User: The surface in question is a mostly greasy patch of ALG13, a UDP-N-acetylglucosamine transferase subunit from Psoroptidia, where several helices meet neighbouring loops. A 72-residue minibinder covers it.
Target sequence: MEKKYRKIFITVGTTRFDRLIESLLMPNVISALQQIGCEQLTIQYGRYNDLDQLNLFQMLPNISVKLFDYDYKSFEKYLQNSDLIIGHAGAGTVLEALRMNKSLLIVINNDLMDNHQQELADELAENNYVQCTDIENFPNILCKFNTKNIRPFPIHNPLLFRNFIQNLFNQETTTTTT
Starting binder: MTPKELLSLFKDELGEELDEFFEDPNFKEVADEPVNKAGIRKAIKAIRDNPKLSPAAKIILKAGLLAWEESQ

This is the structural model for those sequences.
């Protein structure tokens, strides 16, 4: 069965993962995106700050690109509208992706992941809820990406994790009232 | 906020499984103290070592604690 991933969301979360952002301009990654059917690429690039490189994304052939550093208010919408989520998947992004039953490709950032975050990613991959790769294997994994062996997460009330994530944002808003 | 209050946000997803975990003696050691890094580590260990939690429940509870820590 040929699955197409027309709307792809790239996210680095709150981390710095410049290598992932720059990999998206590599010809083999661009080819992989086209091969899996990408038509729209949304890139949340965080603290990446090379404006010349960011401008090159508007020239990708046959792919409409949207770029932003942070958009906490719309983050849920970007996840909900995607067919595939790729990138650094902090625990909050993992919960949202699982809640929404979204396909998730975690790209390991060895420079930033702590022991518990790595354990979580490994546990997800071992149970076949997600696929993981490092940045070196990312092009090969992406071009072959499919969900044949990926299990749906067995928890079926996707709206309730939404309250958890919103409580995190509300707590942040409350603490900034000084 | 305490670890118990934080993890209680998953009650509708986990139901009685969560209530049973709240009775785990290792979790009780930190359940009602304000959340901090040491408490999160102890709670994660209690989750990992609990033989009654399903793999999905372990994933959700660990992810919840880590997501809260990430937001600080």
């Amino acid at each position: 069965m040929e699955k197409k991933y027309r709307k792809i969301f790239i996210t680095v979360g709150t981390t710095r993962f410049d290598r992932l952002i720059e990999s998206l301009l590599m010809p083999n990654v661009i080819s992989a995106l086209q091969q899996i059917g990408c038509e729209q690429l949304t890139i949340q690039y965080g603290r990446y700050n090379d404006l010349d490189q960011l401008n090159l994304f508007q020239m990708l052939p046959n792919i409409s690109v949207k770029l932003f550093d942070y958009d906490y208010k719309s983050f849920e919408k970007y996840l909900q509208n995607s067919d595939l989520i790729i990138g650094h998947a902090g625990a909050g992004t993992v919960l949202e992706a699982l809640r929404m039953n979204k396909s998730l490709l975690i790209v390991i950032n060895n420079d930033l992941m702590d022991n518990h975050q790595q354990e979580l990613a490994d546990e997800l991959a071992e149970n076949n809820y997600v696929q993981c790769t490092d940045i070196e294997n990312f092009p090969n994994i992406l071009c072959k990406f499919n969900t044949k062996n990926i299990r749906p997460f067995p928890i079926h009330n996707p709206l309730l994790f939404r309250n958890f994530i919103q409580n995190l944002f509300n707590q942040e808003t409350t603490t900034t009232t000084t | 906020m305490t670890p118990k209050e934080l993890l209680s946000l998953f009650k509708d997803e986990l139901g009685e499984e969560l209530d049973e975990f709240f009775e785990d003696p290792n979790f009780k050691e930190v359940a009602d103290e304000p959340v901090n890094k040491a408490g999160i580590r102890k709670a994660i260990k209690a989750i990992r070592d609990n033989p009654k939690l399903s793999p999905a429940a372990k994933i959700i509870l660990k992810a919840g604690l880590l997501a809260w820590e990430e937001s600080q």
What holds the two together at the start?

Model: Everything here, structures and outcomes alike, is computed; no assay has tested any of it. In the starting model, binder helices 1 and 5 do most of the work. On helix 1, Leu6, Leu9 and Phe10 lie against the target's Phe164, and Glu13 hydrogen-bonds to the backbone of target Phe161. On helix 5, Ile59 and Ile60 meet the target's Phe153, Leu66 covers target His116 and Leu120, and Glu70 hydrogen-bonds to target Gln117 and the backbone of target Ala91. Helix 4 adds Ile44, against target His116.

User: Take Glu13Ile + Ala63Val first. Both make the binder greasier. How does that variant fare?

Model: It is predicted to be harmful, so the starting design remains the running best. Glu13 touches target Ile155 and Leu160 and bonds to the Phe161 backbone; Ile13 keeps only packing on Phe161. Val63 does gain contact with target Ala91 and Val94. A likely reason is that Ile cannot replace the lost hydrogen bond, though the edits are not separated.

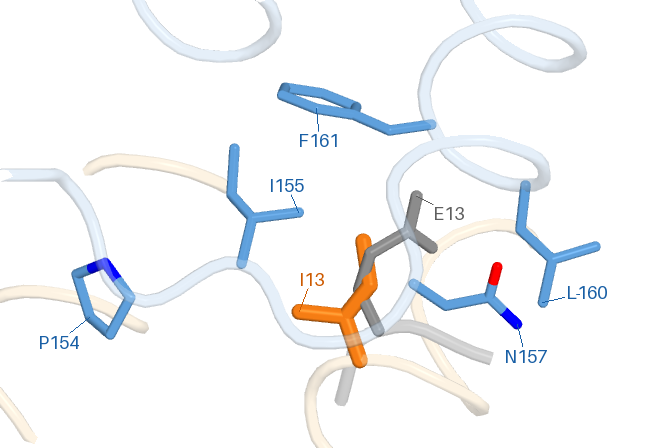
Glu13Ile, with the old side chain gray, the new one orange and target residues Pro154, Ile155, Asn157, Leu160 and Phe161 blue. In every panel, a dashed line is a polar contact in that particular model; only those that persist from model to model count as bonds in the text.

User: What about Leu9Gln + Glu13Gln + Ala56Pro + Ala63Gly?

Model: This variant is predicted to boost binding, and all four edits carry forward in the running best. Gln13 now hydrogen-bonds to the backbone of target Pro154 and His156 and packs on Ile155 and His156. Gln9 keeps Phe164 but loses Asn167, Pro56 keeps Phe153 and Pro154 but loses Ile155, and Gly63 makes only glancing contact. Perhaps an uncharged, polar Gln suits the exposed backbone of that loop, but the gain belongs to the set.

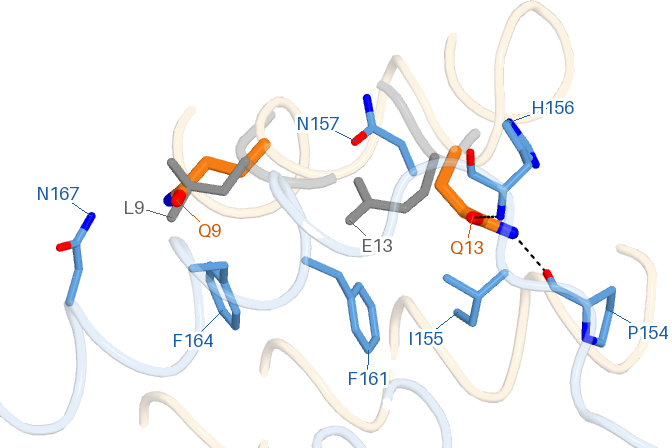
Glu13Gln and Leu9Gln, with target residues Pro154, Ile155, His156, Asn157, Phe161, Phe164 and Asn167.

User: Now Gln13Met + Pro56Asn + Ile60Glu + Lys62Met, on that new background?

Model: Predicted to be harmful; the running best is unchanged. Met13 gives up the loop hydrogen bonds and keeps only His156. Asn56 bonds to target Tyr129 but loses Phe153. Glu60 trades packing on target Phe153 and Phe161 for a salt bridge with Arg99, while Met62 swaps a salt bridge with Glu123 for packing on Glu119 and Leu120. Putting a charge at 60, where Ile met two aromatic rings, is one plausible cost among several.

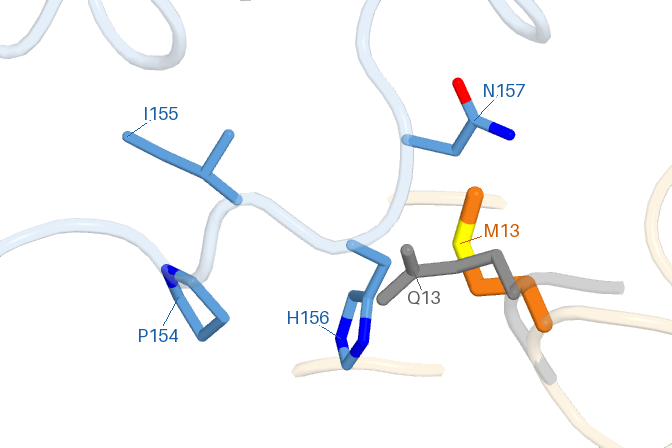
Gln13Met, with target residues Pro154, Ile155, His156 and Asn157.

User: And Phe10Pro + Ile60Pro + Glu70Thr + Gln72Gly?

Model: Binding is predicted to diminish severely, and the edits are dropped. The model offers no trustworthy placement, so there are no new contacts to read. In the running best, Phe10 and Ile60 pack on target Phe161, Glu70 bonds to Gln117 and to the backbone of Ala91 and Gly92, and Gln72 touches nothing steadily. Proline inside a helix tends to disrupt it, which may matter at 10 and 60; Pro56 sits near a helix start, where proline is easier to accommodate.

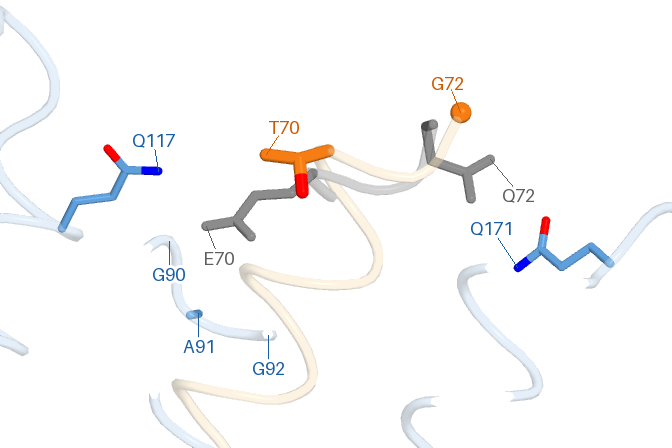
Glu70Thr and Gln72Gly, laid onto the earlier design's pose, with target residues Gly90, Ala91, Gly92, Gln117 and Gln171.

User: Does Gln13Tyr + Ala67Gly change anything?

Model: Very little: the pair is predicted to be harmless, and the running best stays. Tyr13 loses the bond to the Pro154 backbone but keeps one to His156, and its larger ring reaches target Asn157, Leu160, Phe161 and Phe164. Gly67 only grazes Ala91, which Ala67 had packed against. The broader contact may offset what is lost.

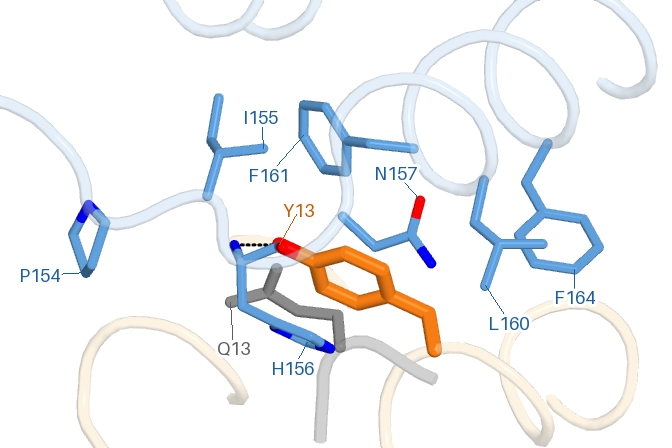
Gln13Tyr, with target residues Pro154, Ile155, His156, Asn157, Leu160, Phe161 and Phe164.

User: Next, Asp12Asn + Ile44Glu + Lys58Tyr + Glu70Arg?

Model: That one is predicted to be very harmful and is not kept. Again there is no reliable pose. What is at stake is clear from the running best: Asp12 on target Leu160, Ile44 on His116, Lys58 just reaching Glu123, and Glu70 with its hydrogen bonds. Reversing the charge at 70 could undo those bonds, but four edits changed together.

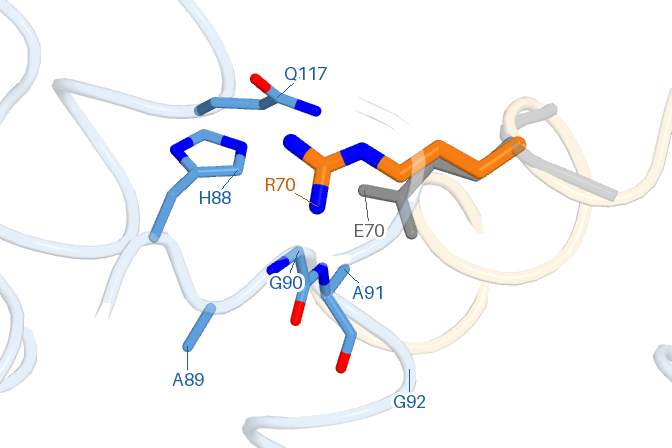
Glu70Arg, laid onto the earlier design's pose, with target residues His88, Ala89, Gly90, Ala91, Gly92 and Gln117.

User: How about Asn36Thr + Lys62Met?

Model: Predicted to be helpful, and both edits join the running best. Residue 36 lies in a loop with no steady target contact before or after. Met62 gives up the salt bridge with target Glu123 and packs on Glu119 and Leu120 instead. It seems that greasy contact is worth more here than the charge pairing, although Asn36Thr was not tested apart.

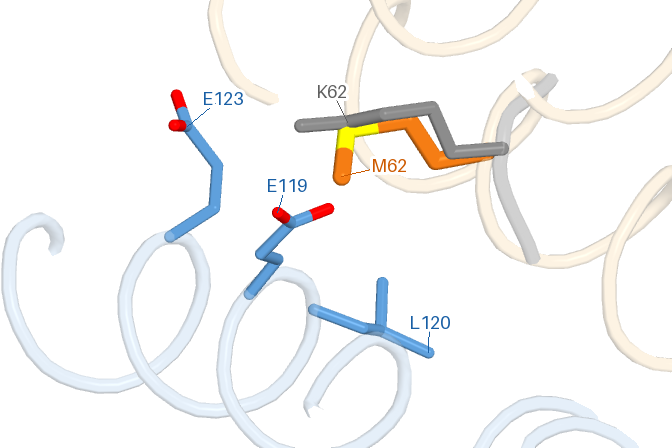
Lys62Met, with target residues Glu119, Leu120 and Glu123.

User: Try Met62Asn + Leu66Tyr from there.

Model: Binding is predicted to diminish, so Met62 and Leu66 stay. Asn62 loses Glu119 and Leu120 and only skims target Glu123. Tyr66 keeps the packing on His116 and Leu120 and even adds a hydrogen bond to Glu119. The shorter, polar Asn is therefore the likelier weakness, without being proven so.

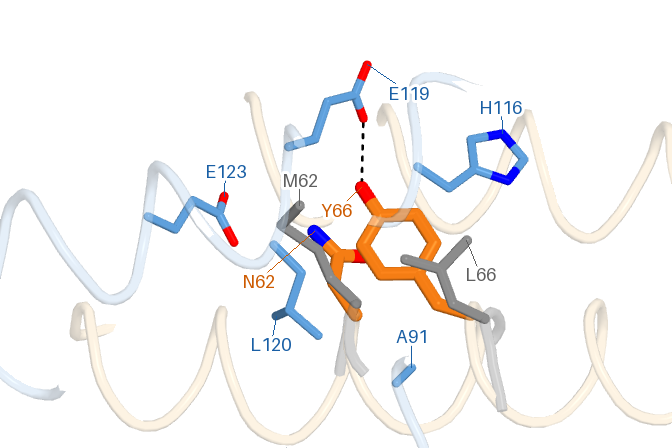
Leu66Tyr and Met62Asn, with target residues Ala91, His116, Glu119, Leu120 and Glu123.

User: What do Lys37Arg + Pro56Glu + Ile60Val + Gly64Arg do?

Model: Together they are predicted to be very harmful, and none is kept. Yet the contacts do not explain so large a drop. Glu56 keeps Phe153 and Pro154 and gains a salt bridge with target Arg151, Val60 keeps both its aromatic partners, Arg64 brushes the same region as Gly64, and residue 37 touches nothing steadily. Elsewhere, Leu6 loses Phe164 and Ser71 loses Leu168.

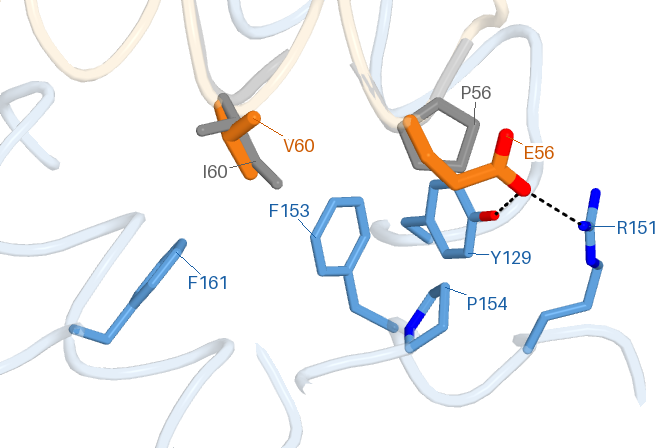
Pro56Glu and Ile60Val, with target residues Tyr129, Arg151, Phe153, Pro154 and Phe161.

User: And Phe10Leu + Ala67Leu?

Model: Predicted to be harmless, no better and no worse, so the running best keeps Phe10 and Ala67. Leu10 holds target Phe161 and Phe164 but lets go of Leu160. Leu67 leaves Ala91 and spreads over Leu95, Ile165, Leu168 and Phe169. Both replacements remain greasy on a greasy surface, which fits the flat result.

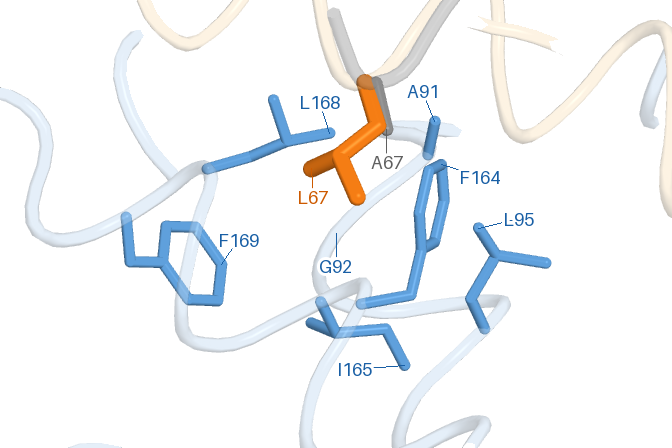
Ala67Leu, with target residues Ala91, Gly92, Leu95, Phe164, Ile165, Leu168 and Phe169.

User: Then Phe10Leu + Gly64Ser, with Ala67 left alone?

Model: This pair is predicted to boost binding, and it becomes part of the running best. Leu10 again keeps Phe161 and Phe164. Ser64 packs on target Phe164, which Gly64 scarcely met, and Ala67 gains Phe169. The small extra side chain at 64 may help, but the two edits arrive together.

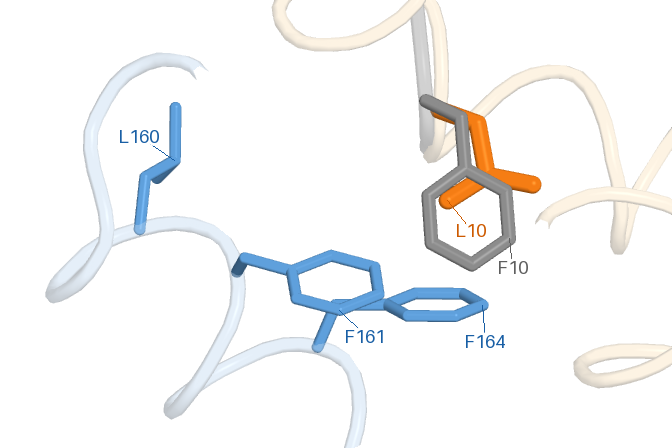
Phe10Leu, with target residues Leu160, Phe161 and Phe164.

User: What happens with Pro55Glu + Trp68Val?

Model: The variant is predicted to be harmful and is set aside. Glu55 still packs on target Asn127, as Pro55 did, but now sits near the like-charged Glu123. Val68 only grazes Leu168, which Trp68 packs against. Repulsion at 55 is one reasonable suspect; the lost bulk at 68 cannot be ruled out.

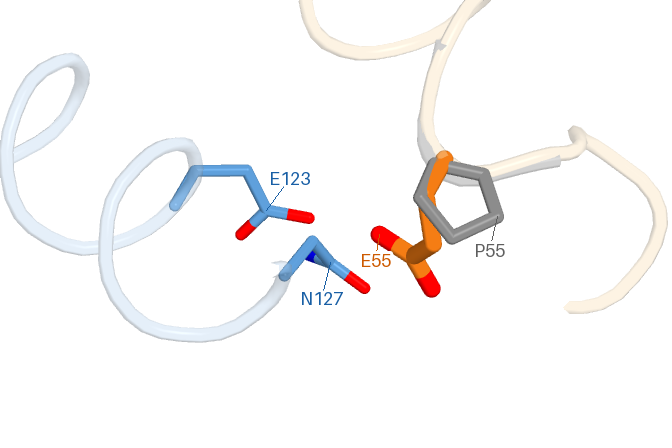
Pro55Glu, with target residues Glu123 and Asn127.

User: Would Arg41Thr + Pro55Ala go differently?

Model: Here the prediction is harmless, with the running best unchanged. Arg41 packs on target His116, and Thr41 makes a hydrogen bond to it instead. Ala55 keeps the contact with Asn127. One way of meeting His116 appears to stand in for the other.

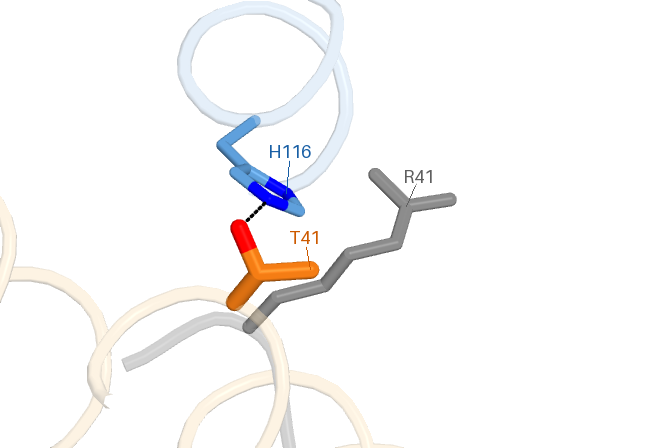
Arg41Thr, with target residue His116.

User: Arg48Ser + Ile59His?

Model: Predicted to be very harmful, and neither is carried forward. No dependable pose comes out. In the running best, Arg48 makes a salt bridge with target Glu119, while Ile59 packs among Glu123, Leu124, Tyr129 and Phe153. A more polar His may suit that largely greasy pocket poorly, but losing Arg48's charge could also count.

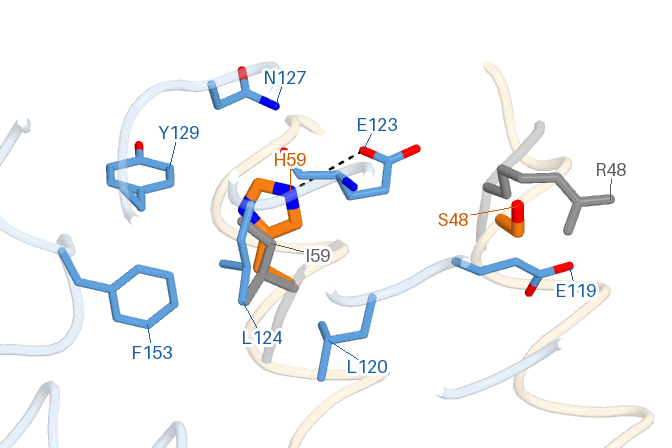
Ile59His and Arg48Ser, with target residues Glu119, Leu120, Glu123, Leu124, Asn127, Tyr129 and Phe153.

User: How does Leu10Phe + Pro55Ala + Lys58Arg + Ser71Asn come out?

Model: It is predicted to diminish binding, so the running best holds. Phe10 packs on the same two rings as Leu10, Ala55 only skims Glu123 and Asn127, and Arg58 actually gains a salt bridge with Glu123. Asn71 packs on target Leu168 but loses Ser71's hydrogen bond to that residue's backbone and its contact with Phe169. That lost bond is a possible cause, not an isolated one.

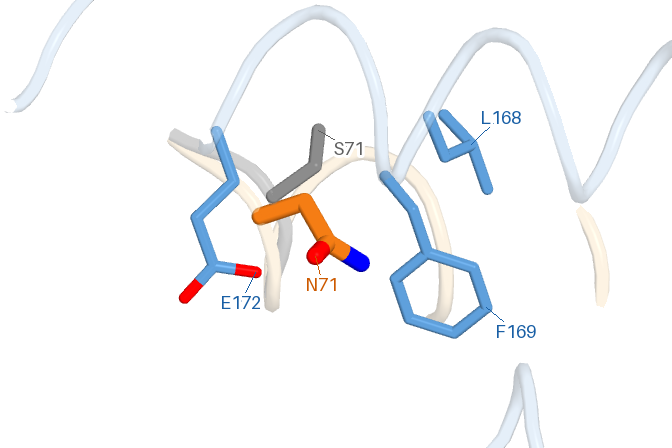
Ser71Asn, with target residues Leu168, Phe169 and Glu172.

User: And Leu6Tyr + Ile44Lys + Arg48Ala + Ile60Val?

Model: No real change: predicted to be harmless, and not adopted. Tyr6 keeps Phe164 and adds Leu168. Lys44 still packs on target His116 and gains a salt bridge with Asp114. Ala48 drops the Glu119 salt bridge, and Val60 keeps Phe153 and Phe161. The new charge pair may make up for the lost one.

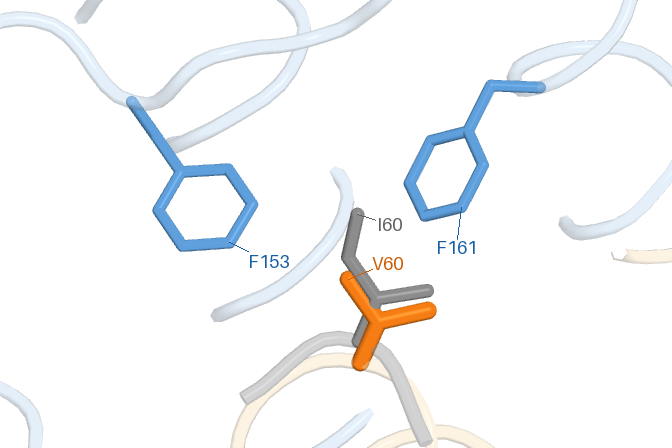
Ile60Val, with target residues Phe153 and Phe161.

User: Now Leu6Asn + Pro56Val + Ile60Thr + Glu70Met?

Model: Strongly harmful, by prediction, and rejected. The whole binder shifts in the model. Asn6 and Thr60 only graze surfaces that Leu6 and Ile60 pack against, and Met70 has no steady contact where Glu70 had its hydrogen bonds. Val56, by contrast, touches more than Pro56 did, adding Tyr129 and Ile155. Met cannot make Glu70's hydrogen bonds, which may be part of the loss.

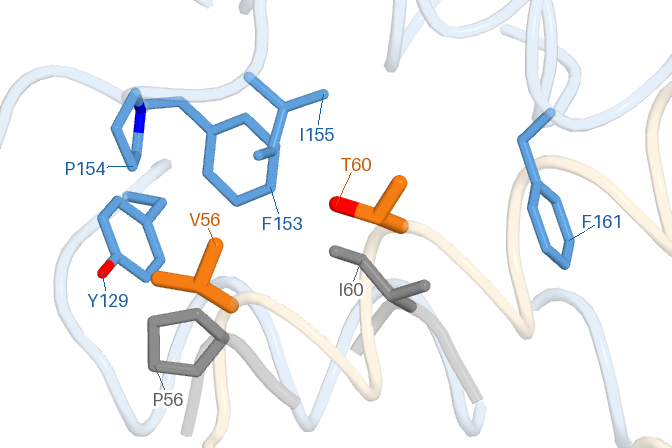
Pro56Val and Ile60Thr, with target residues Tyr129, Phe153, Pro154, Ile155 and Phe161.

User: Pro56Phe + Glu70Arg?

Model: Also predicted to be very harmful, so Pro56 and Glu70 remain. Phe56 keeps target Phe153 and Pro154. Arg70 forms a salt bridge with Asp114 but loses Gly90, Ala91, Gly92 and Gln117, and Gln13 loses its bond to the Pro154 backbone. The new charge pair evidently does not make up for all that in the prediction.

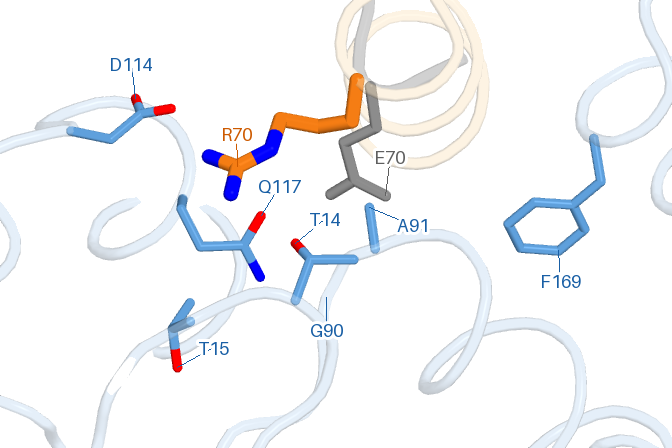
Glu70Arg, with target residues Thr14, Thr15, Gly90, Ala91, Asp114, Gln117 and Phe169.

User: That was the last variant. Which design stands, and what does this target want from a binder?

Model: The final design carries Leu9Gln, Phe10Leu, Glu13Gln, Asn36Thr, Ala56Pro, Lys62Met, Ala63Gly and Gly64Ser, and is predicted to bind far better than the start.
Final binder: MTPKELLSQLKDQLGEELDEFFEDPNFKEVADEPVTKAGIRKAIKAIRDNPKLSPPAKIILMGSLLAWEESQ

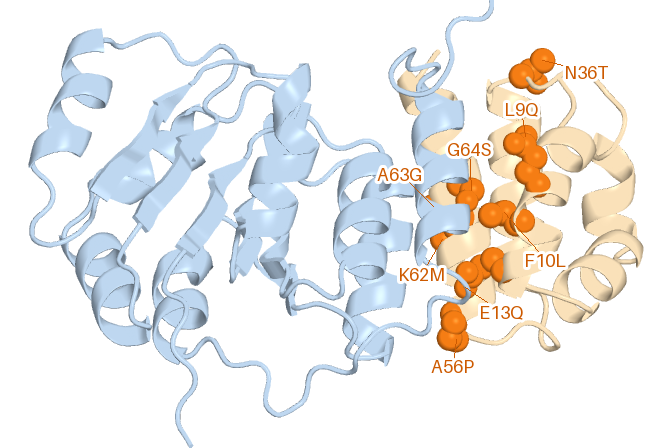
The whole final complex, with the target pale blue, the binder pale orange and the side chains that differ from the start as orange spheres.

The predictions favor keeping Glu70 above all: Thr, Arg and Met there all appear in strongly harmful variants, though never alone. At 13 they favor a polar side chain that bonds to the backbone of the target's 154–156 loop. Gln does this, Tyr is tolerated, and Ile and Met appear only in harmful sets.

Facing the target's Phe153, Phe161 and Phe164, greasy side chains look best: Leu or Tyr at 6, Leu or Phe at 10, Ile at 59, and Ile or probably Val at 60. Avoid Pro at 10, and Pro, Glu or Thr at 60. Met suits 62 against Leu120, although one harmful set also contained it. Small Ser fits 64, while Arg there is a risk.

Near the target's acidic Glu123, avoid Glu at 55; Pro is the safe choice and Ala is probably tolerated. Position 56 is best left as Pro, since every replacement came in a harmful set, for reasons the contacts leave open. Positions 41, 44, 48 and 67 look more forgiving, but Glu at 44 is best avoided.